Target, a DUF433 domain-containing protein from Ktedonobacterales: MNNALDPNLAPGPNNTASDMRVQSGFPIWSLIADWIAHHYQDEAVIADYALNLQEWEAAKTFYQKHQAMIDARIILNQEPVGELVDGLNTPEEFFAWSLKQSA

Starting design, a 91-residue minibinder: SSIVEYLLEALEYIRKHPESEGGQRLKKLIELYKQADDEEDALFVGVAIVYILARATGEDSEDALEIAYQFWKDYEEEEEEEEEEEEEEEE

The two are predicted to dock like this:
């Protein structure tokens, strides 16, 4: 099964679905959190992040397809994260690192 | 521990601490787990449940991440075993 990546999206440094980003480099989960905080006002998110429309539409399409995962990622990033192995900053970064180690 | 065991523990935590932030987050995450449309998304939500539960019950972040990582490994091993059993029992 081939899932072609939308050209307006790019994988983040951890190459995990929950770290998917727009071409400008902003994580989709962060854009969606801002959108929710602005009561779903598109113009507020576009202005806050200086997005072009194609990037923003691609982020929303990704969110519609992966809503549960992105909402869970937003919740995870609300938790304080203590020191992580090798300077990893979020639980998702640690999970991605652990998968690569095949421990 | 399986996802079912963690879900039961999370529900008990919610019952005991219904107004806590941990309880509220676990309740939301359980709803998201039910909503997930594919297995990779469901797995990520399940890992988030395990992590948040560990933090809510007193584990520090490093230990909570190790617990969640072990859950993820165990999940993949159980998934592989279920596929083998289904292939043997089909028709």
């Amino acid at each position: 099964m081939n899932n072609a990546l939308d050209p307006n999206l790019a994988p983040g440094p951890n190459n995990t679905a929950s770290d998917m980003r727009v071409q400008s480099g902003f994580p989709i989960w962060s854009l969606i959190a801002d959108w929710i905080a602005h009561h779903y006002q598109d113009e507020a998110v576009i202005a806050d992040y200086a997005l072009n429309l194609q990037e923003w539409e691609a982020a929303k399409t990704f969110y519609q397809k992966h809503q549960a995962m992105i909402d869970a990622r937003i919740i995870l990033n609300q938790e304080p994260v203590g020191e992580l192995v090798d300077g990893l900053n979020t639980p998702e970064e640690f999970f991605a690192w652990s998968l690569k180690q095949s421990a | 521990s399986s996802i079912v065991e963690y879900l039961l523990e999370a529900l008990e935590y919610i019952r005991k601490h219904p107004e806590s932030e941990g309880g509220q987050r676990l309740k939301k995450l359980i709803e998201l787990y039910k909503q997930a449309d594919d297995e990779e998304d469901a797995l990520f939500v399940g890992v988030a449940i395990v992590y948040i539960l560990a933090r809510a019950t007193g584990e520090d972040s490093e230990d909570a991440l190790e617990i969640a990582y072990q859950f993820w490994k165990d999940y993949e091993e159980e998934e592989e075993e279920e596929e083998e059993e289904e292939e043997e029992e089909e028709e």

The starting binder laid three helices against the target. Its helix 2 placed Arg25, Lys28, Leu29 and Leu32 along a target helix, over Ala68, Asp71, Ala72, Ile75 and Gln78, with Arg25 also forming a salt bridge to target Glu79. Its helix 3 set Asp41 against target His66 and Met69, Phe44 in a pocket of Ser18, Met69, Ala72, Arg73 and Leu76, and Val45, Ala48, Tyr51 and Ile52 along the same ridge. Its helix 4 reached target Val81, Phe94, Ser98 and Leu99 through Ser61, Leu65, Tyr69 and Trp72.

Every structure and every effect reported here was computed by a predictive model; none was measured. Each candidate was compared with the template, the best design so far, and replaced it only if predicted binding improved.

## Candidate 1: p.Lys28Thr + p.Leu29Asn

Both mutations lay on binder helix 2. In the template, Lys28 rested on target Ile75, and Leu29 filled the space beside Ala72 and Ile75. The pair brought a large predicted loss, and the model could not place the mutated binder reliably. Asn29 probably suited this nonpolar patch poorly, being polar where Leu was greasy, although Thr28 changed the same neighborhood and the two effects were not separated.

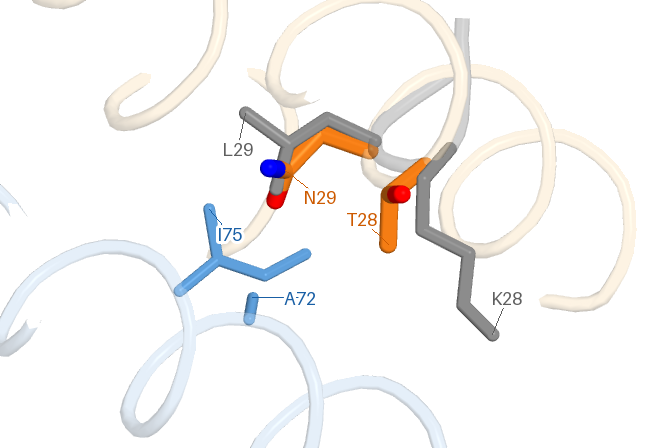
p.Lys28Thr and p.Leu29Asn laid onto the earlier pose, with old side chains gray, new ones orange, and target Ala72 and Ile75 blue. Only one of the repeated predictions is pictured each time, with dashes for its possible hydrogen bonds; some don't hold up in repeat predictions, and the text doesn't count them.

## Candidate 2: p.Lys28Ser + p.Phe44Ile

Lys28 was changed again, this time together with Phe44 on helix 3, whose ring touched target Ser18, Met69, Ala72, Arg73 and Leu76. Predicted binding was strongly reduced, again without a dependable pose. Ile is nonpolar but smaller than Phe and has no ring, so it may have filled the pocket incompletely. Ser28 could have contributed too.

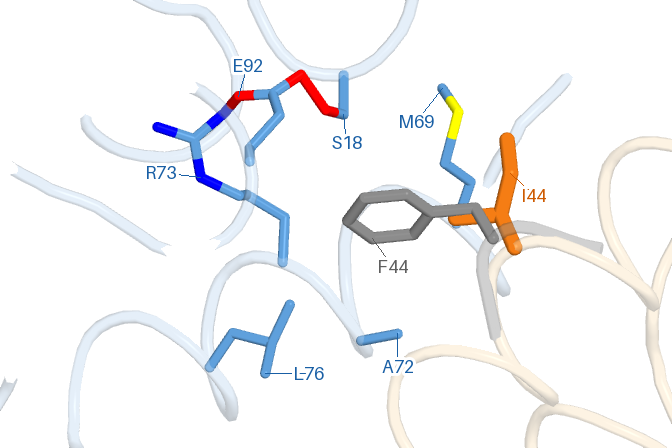
p.Phe44Ile laid onto the earlier pose, among target Ser18, Met69, Ala72, Arg73 and Leu76.

## Candidate 3: p.Leu29Gln + p.Leu65Phe

Here Leu29, the neighbor of target Ala72 and Ile75, was exchanged along with Leu65 on helix 4, which lay against target Phe94. The modelled interaction became much weaker, and no trustworthy placement emerged. As with Asn, a polar amide at position 29 was a plausible cause, but this candidate alone could not clear Phe65 of blame.

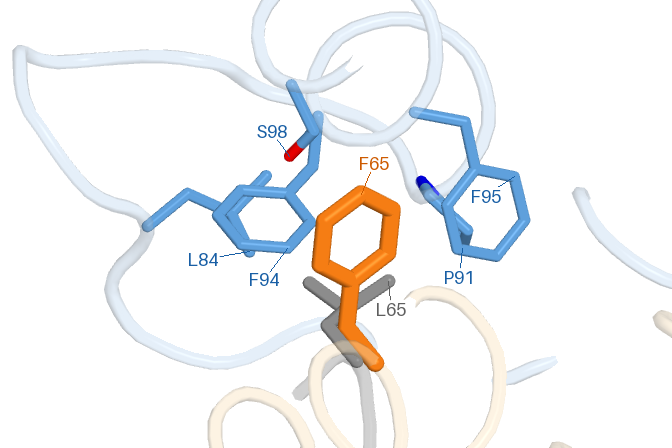
p.Leu65Phe laid onto the earlier pose, near target Leu84, Pro91, Phe94, Phe95 and Ser98.

## Candidate 4: p.Asp41Pro + p.Phe44Gln + p.Glu66Tyr

Asp41 hydrogen-bonded to target His66 and also touched Met69. Phe44 occupied its pocket around Met69, Ala72 and Leu76, while Glu66 only grazed Phe94. A large predicted loss followed, with the binder's position left uncertain. Proline fits poorly within a helix and may have disturbed helix 3, but Gln44 also removed the pocket's aromatic ring, so the blame remained shared.

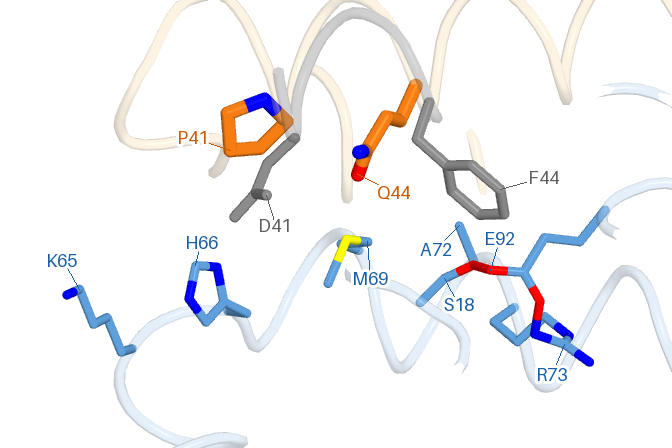
p.Asp41Pro and p.Phe44Gln laid onto the earlier pose, near target Ser18, His66, Met69, Ala72 and Arg73.

## Candidate 5: p.Arg25Glu + p.Leu32Tyr + p.Ser61Ile

Arg25 touched target Ile75 and Gln78 and paired with the negative charge of Glu79. Leu32 sat over Ala68, Asp71 and Ala72, and Ser61 met Val81 from helix 4. With all three replaced, predicted binding dropped sharply and the pose was unreliable. Glu25 would have set a negative charge near negative target Glu79, a likely source of repulsion. The separate effects of Tyr32 and Ile61 stayed unknown.

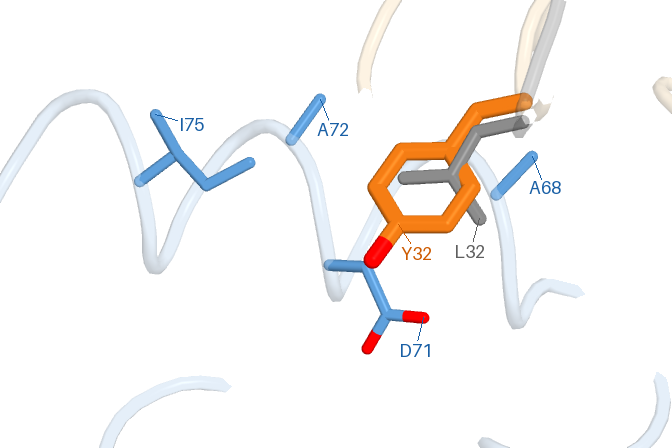
p.Leu32Tyr beside target Ala68, Asp71, Ala72 and Ile75.

## Candidate 6: p.Leu65Phe + p.Trp72Tyr

Phe65 returned with a different partner. Leu65 had touched target Phe94, and Trp72, farther along helix 4, had touched Leu99. Predicted binding was essentially unchanged, so the template was kept. Phe65 held Phe94 and added Pro91, while Tyr72 moved its contact to Ser98. Both newcomers were aromatic, which seemed acceptable on this surface. The result also shifted suspicion in candidate 3 toward Gln29.

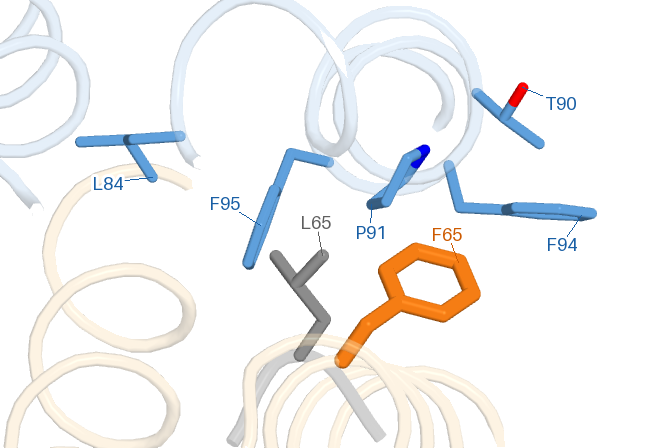
p.Leu65Phe among target Leu84, Thr90, Pro91, Phe94 and Phe95.

## Candidate 7: p.Phe44Asn + p.Val47Leu

Phe44 was replaced once more, with its five target neighbors at stake. Val47, also on helix 3, had no steady target contact. The outcome was a large predicted loss. Asn44 kept only Met69, and Leu47 still made no lasting contact; the binder shifted, bringing Leu65 against target Ser98. The small, polar Asn probably left the Phe pocket poorly filled, and the silence of position 47 made Asn44 the stronger suspect.

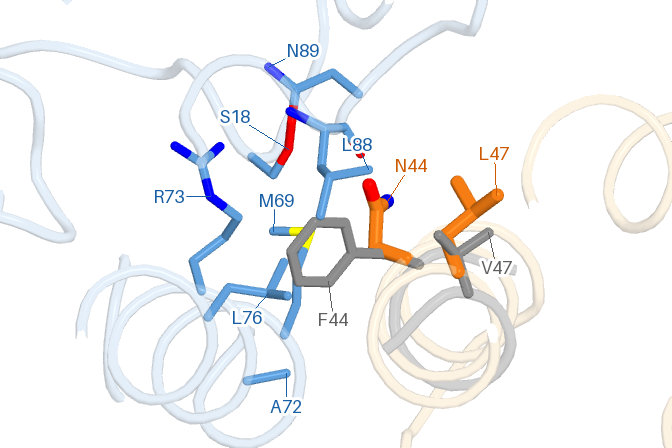
p.Phe44Asn and p.Val47Leu, with target Ser18, Met69, Ala72, Arg73 and Leu76.

## Candidate 8: p.Asp38Asn + p.Val47Thr + p.Glu76Leu

Asp38, in a loop, lightly brushed target His66. Neither Val47 nor Glu76, on helix 4, had a steady partner on the target. Together the mutations improved predicted binding, and this candidate became the new template. Asn38 still brushed the target, now at Lys65 and His66, and Thr47 touched Phe94 and Trp97. As the pose shifted, Phe44 gained Phe94, while Arg25 lost Gln78 and Val45 lost Ala72. Leu76 made no steady contact, and the contacts did not show which mutation mattered.

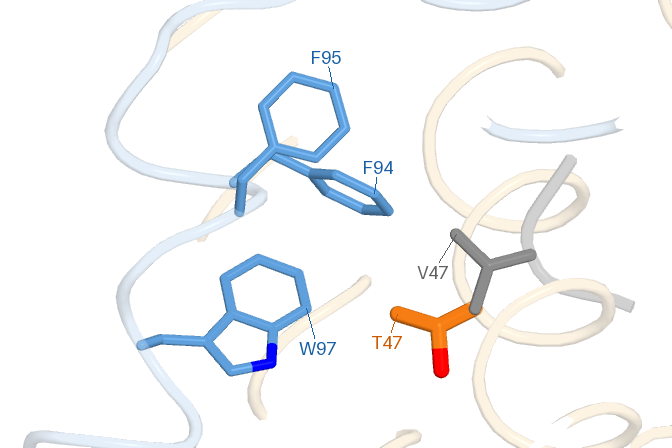
p.Val47Thr near target Phe94, Phe95 and Trp97.

## Candidate 9: p.Tyr51Leu + p.Glu66Leu

In the new template, Tyr51 on helix 3 lay against target Thr90, Pro91 and Phe94, whereas Glu66 on helix 4 had no steady contact. Replacing both with Leu gave a further predicted gain, and the pair was carried forward. Leu51 now touched target Glu79, and Leu66 grazed Ser98. The binder shifted: Phe44 exchanged Phe94 and Phe95 for Val85, Val45 regained Ala72, Ile52 reached Glu79, and Thr47 released Phe94. The smaller Leu51 may have allowed this closer fit, though Leu66 could have helped.

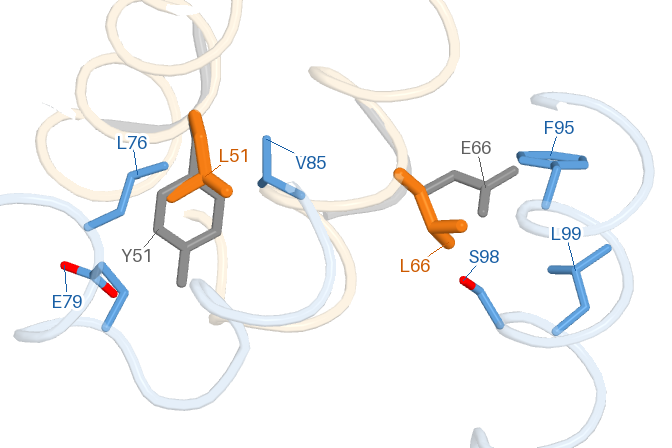
p.Tyr51Leu and p.Glu66Leu, the old binder laid onto the new pose, near target Leu76, Glu79, Val85, Phe95 and Ser98.

## Candidate 10: p.Arg25Ile + p.Arg55Leu

By now two binder arginines formed salt bridges with target Glu79: Arg25, which also touched Ile75 and hydrogen-bonded to Gln78, and Arg55 on helix 3. Exchanging both for nonpolar residues weakened the modelled interaction. Ile25 touched Glu79 and Val81, and Leu55 touched Val85, but both salt bridges were gone. Phe44 lost Val85 and Val45 lost Ala72 as the pose moved. The missing positive charges offered a likely reason, with no way to apportion it between the two sites.

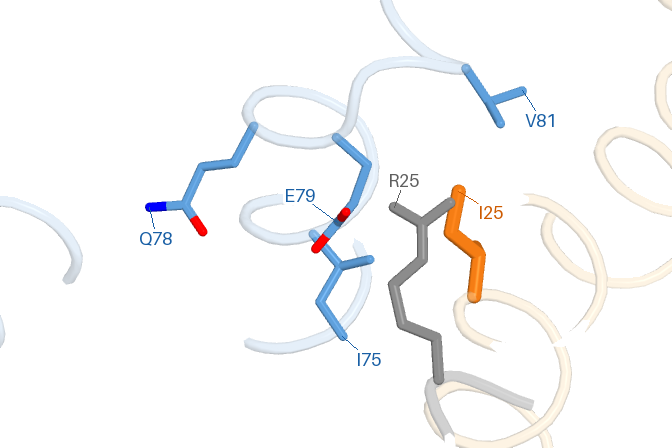
p.Arg25Ile near target Ile75, Gln78, Glu79 and Val81.

## Candidate 11: p.Leu65Ile + p.Leu66Tyr + p.Tyr69Arg

These three mutations changed helix 4. Leu65 touched target Val81, Leu84 and Phe94; Leu66 grazed Ser98; Tyr69 covered Leu88, Pro91 and Phe94 and hydrogen-bonded to the backbone of Pro91. The set produced a predicted loss. Ile65 exchanged Val81 for Val85, Tyr66 found no steady contact, and Arg69 kept only Trp97. A charged Arg probably suited this greasy surface less well than Tyr, but the other two mutations clouded the reading.

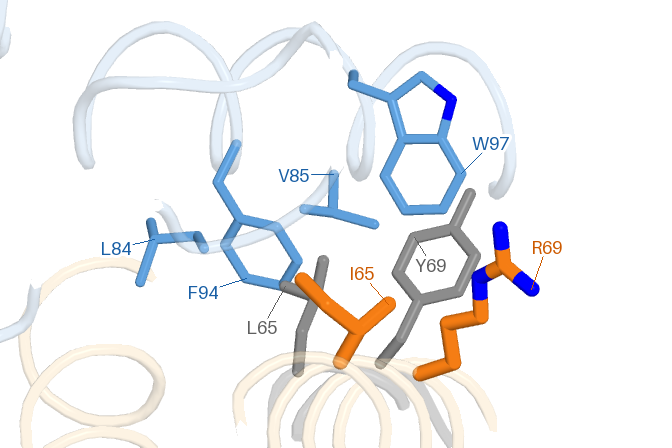
p.Leu65Ile and p.Tyr69Arg, the old binder laid onto the new pose, near target Leu84, Val85, Phe94 and Trp97.

## Candidate 12: p.Asp41Glu + p.Arg55His

Asp41 held target His66 through a hydrogen bond and touched Met69; Arg55 paired with Glu79. Predicted binding was greatly reduced by the double change. Glu41 kept the negative charge but retained only Met69, and His55 touched Pro80 and Val81 without a salt bridge. The longer Glu apparently could not stand in for Asp here, although the loss of Arg55 may have weighed just as much.

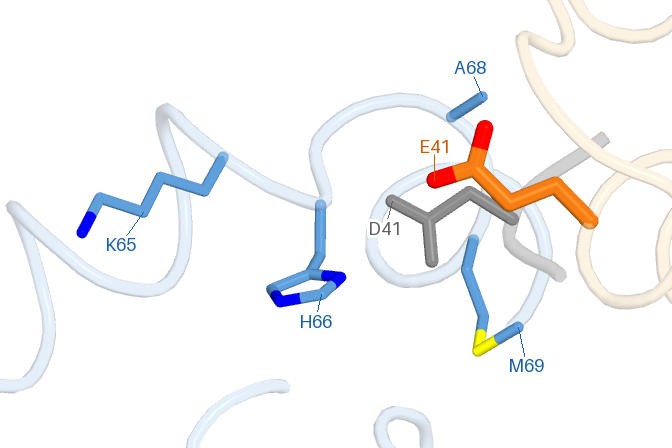
p.Asp41Glu near target Lys65, His66, Ala68 and Met69.

## Candidate 13: p.Thr47Asn + p.Glu77Lys

Thr47, gained earlier, now lightly brushed target Val85 and Leu88. Glu77, near the end of helix 4, touched nothing steadily. A predicted loss resulted. Asn47 only brushed Phe95 and Lys77 stayed without a contact, while the shifted binder lost the packing of Leu51 and Arg55 on Glu79 and of Ser61 on Val81. Asn is more polar than Thr and may have suited the nonpolar surroundings less, but such faint contacts explained little of the result.

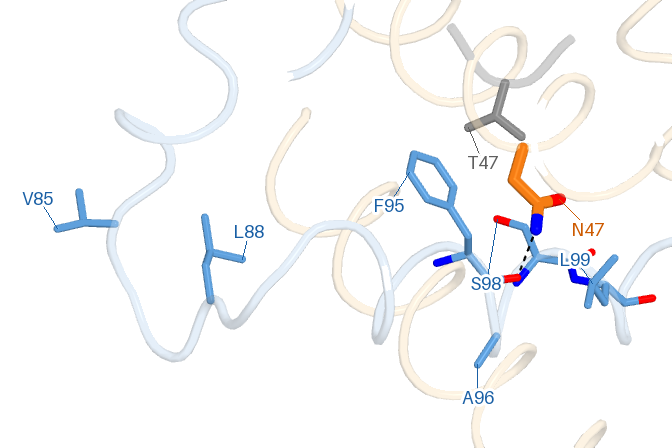
p.Thr47Asn near target Val85, Leu88, Phe95, Ala96 and Ser98.

## Candidate 14: p.Asp41Gln + p.Tyr69Trp + p.Trp72Met

Asp41 again lost its place at target His66 and Met69. Tyr69 had covered Leu88, Pro91 and Phe94 with a hydrogen bond to the Pro91 backbone, and Trp72 had touched Leu88 and Pro91. This trio caused a large predicted loss and left no dependable pose. Met72 lacked an aromatic ring, whereas Tyr had been tolerated there in an earlier template. Even so, any of the three changes could have been decisive.

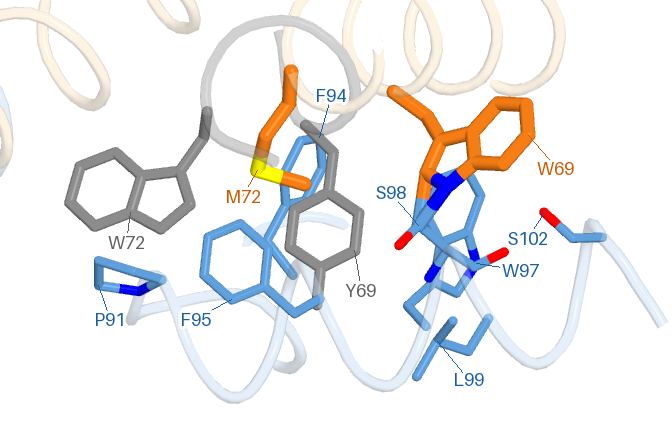
p.Tyr69Trp and p.Trp72Met near target Pro91, Phe94, Phe95, Trp97 and Ser98.

## Candidate 15: p.Arg55Asp + p.Leu65Glu + p.Lys73Asp

Arg55 formed its salt bridge with target Glu79, Leu65 touched Val81, Leu84 and Phe94, and Lys73 lay against Pro91. Turning all three into acids made the modelled interaction far weaker. Asp55 touched only Val81, and neither Glu65 nor Asp73 kept a steady contact. The likeliest common thread was negative charge placed near Glu79 and on a nonpolar surface.

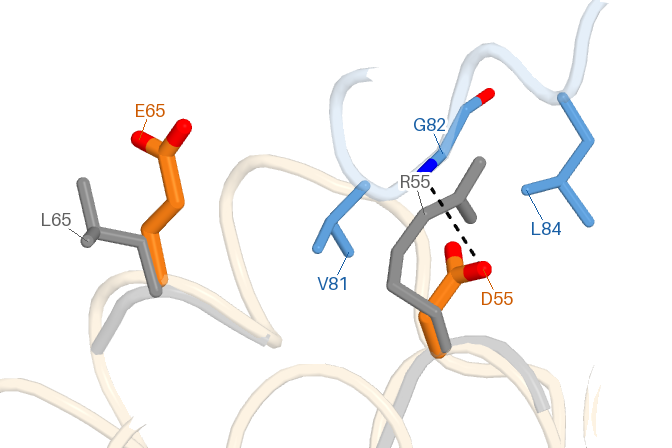
p.Arg55Asp and p.Leu65Glu, the old binder laid onto the new pose, near target Val81, Gly82 and Leu84.

## Candidate 16: p.Leu32Lys + p.Leu65Ala

Leu32 covered target Ala68, Asp71 and Ala72, while Leu65 reached Val81, Leu84 and Phe94. Predicted binding fell steeply when both were changed. Lys32 did gain a salt bridge with Asp71 but gave up both alanines, and Ala65 touched only Trp97. Lys28, Phe44 and Leu51 also lost contacts. The new charge pair evidently did not make up for the nonpolar contact lost across the two sites.

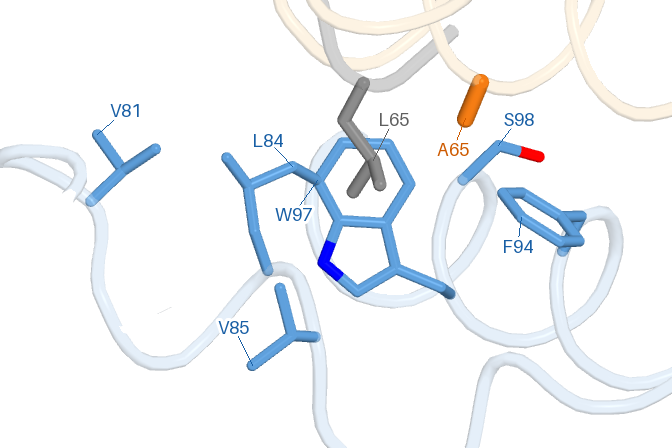
p.Leu65Ala near target Val81, Leu84, Val85, Phe94 and Trp97.

## Candidate 17: p.Arg25Glu + p.Ala36Val + p.Glu62Asn

Arg25 touched target Ile75, hydrogen-bonded to Gln78 and paired with Glu79. Ala36, in a loop, grazed Ala68, and Glu62 had no steady partner. The result was a large predicted loss, with no reliable pose. Glu25 had also been present in candidate 5, and like charges facing each other at Glu79 remained the simplest explanation, though Val36 was not excluded.

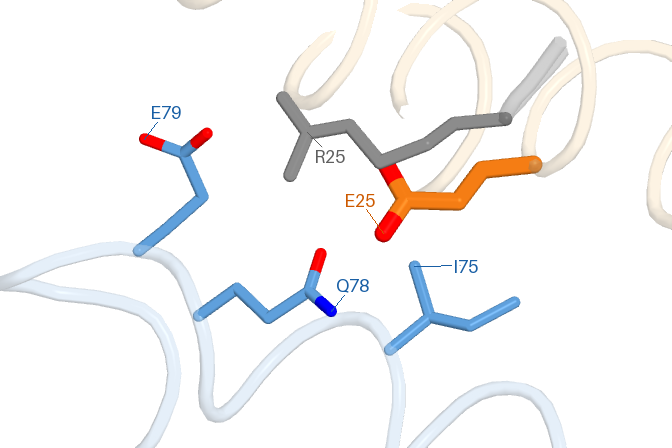
p.Arg25Glu laid onto the earlier pose, near target Ile75, Gln78 and Glu79.

## The overall best

Candidate 9 remained the best design. It carried p.Asp38Asn, p.Val47Thr, p.Tyr51Leu, p.Glu66Leu and p.Glu76Leu, and its predicted binding was far better than that of the starting design.

Final sequence: SSIVEYLLEALEYIRKHPESEGGQRLKKLIELYKQADNEEDALFVGTAIVLILARATGEDSEDALLIAYQFWKDYLEEEEEEEEEEEEEEE

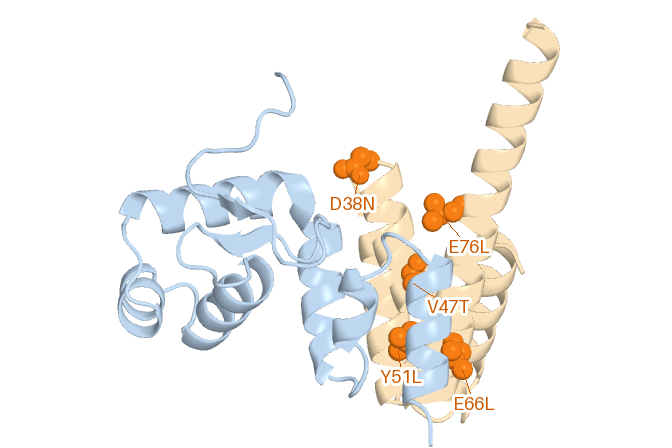
The whole final complex, target pale blue and binder pale orange, with the side chains that differ from the start as orange spheres.

## What this target wants from a binder

The predictions favored a nonpolar core flanked by well-placed charges. Leu29 and Leu32 suited the target helix around Ala68, Ala72 and Ile75; polar Asn or Gln at 29, and Tyr or Lys at 32, appeared only in losing sets. Phe44 looked central to its pocket, since Ile, Gln and Asn all accompanied large losses.

Positive charge was favored opposite target Glu79, from Arg25 and Arg55, and acids there were best avoided. Asp41 was favored beside His66; Glu, Gln and Pro all came with large losses, though never alone.

On helix 4, position 65 called for a sizeable nonpolar side chain: Leu served, Phe was tolerated, and Glu and Ala fell in losing sets. Tyr69 and an aromatic residue at 72 suited the surface around Leu88, Pro91 and Phe94. Leu51 and Thr47 arrived with gains, but their separate shares, like those of the other accepted mutations, remained unresolved.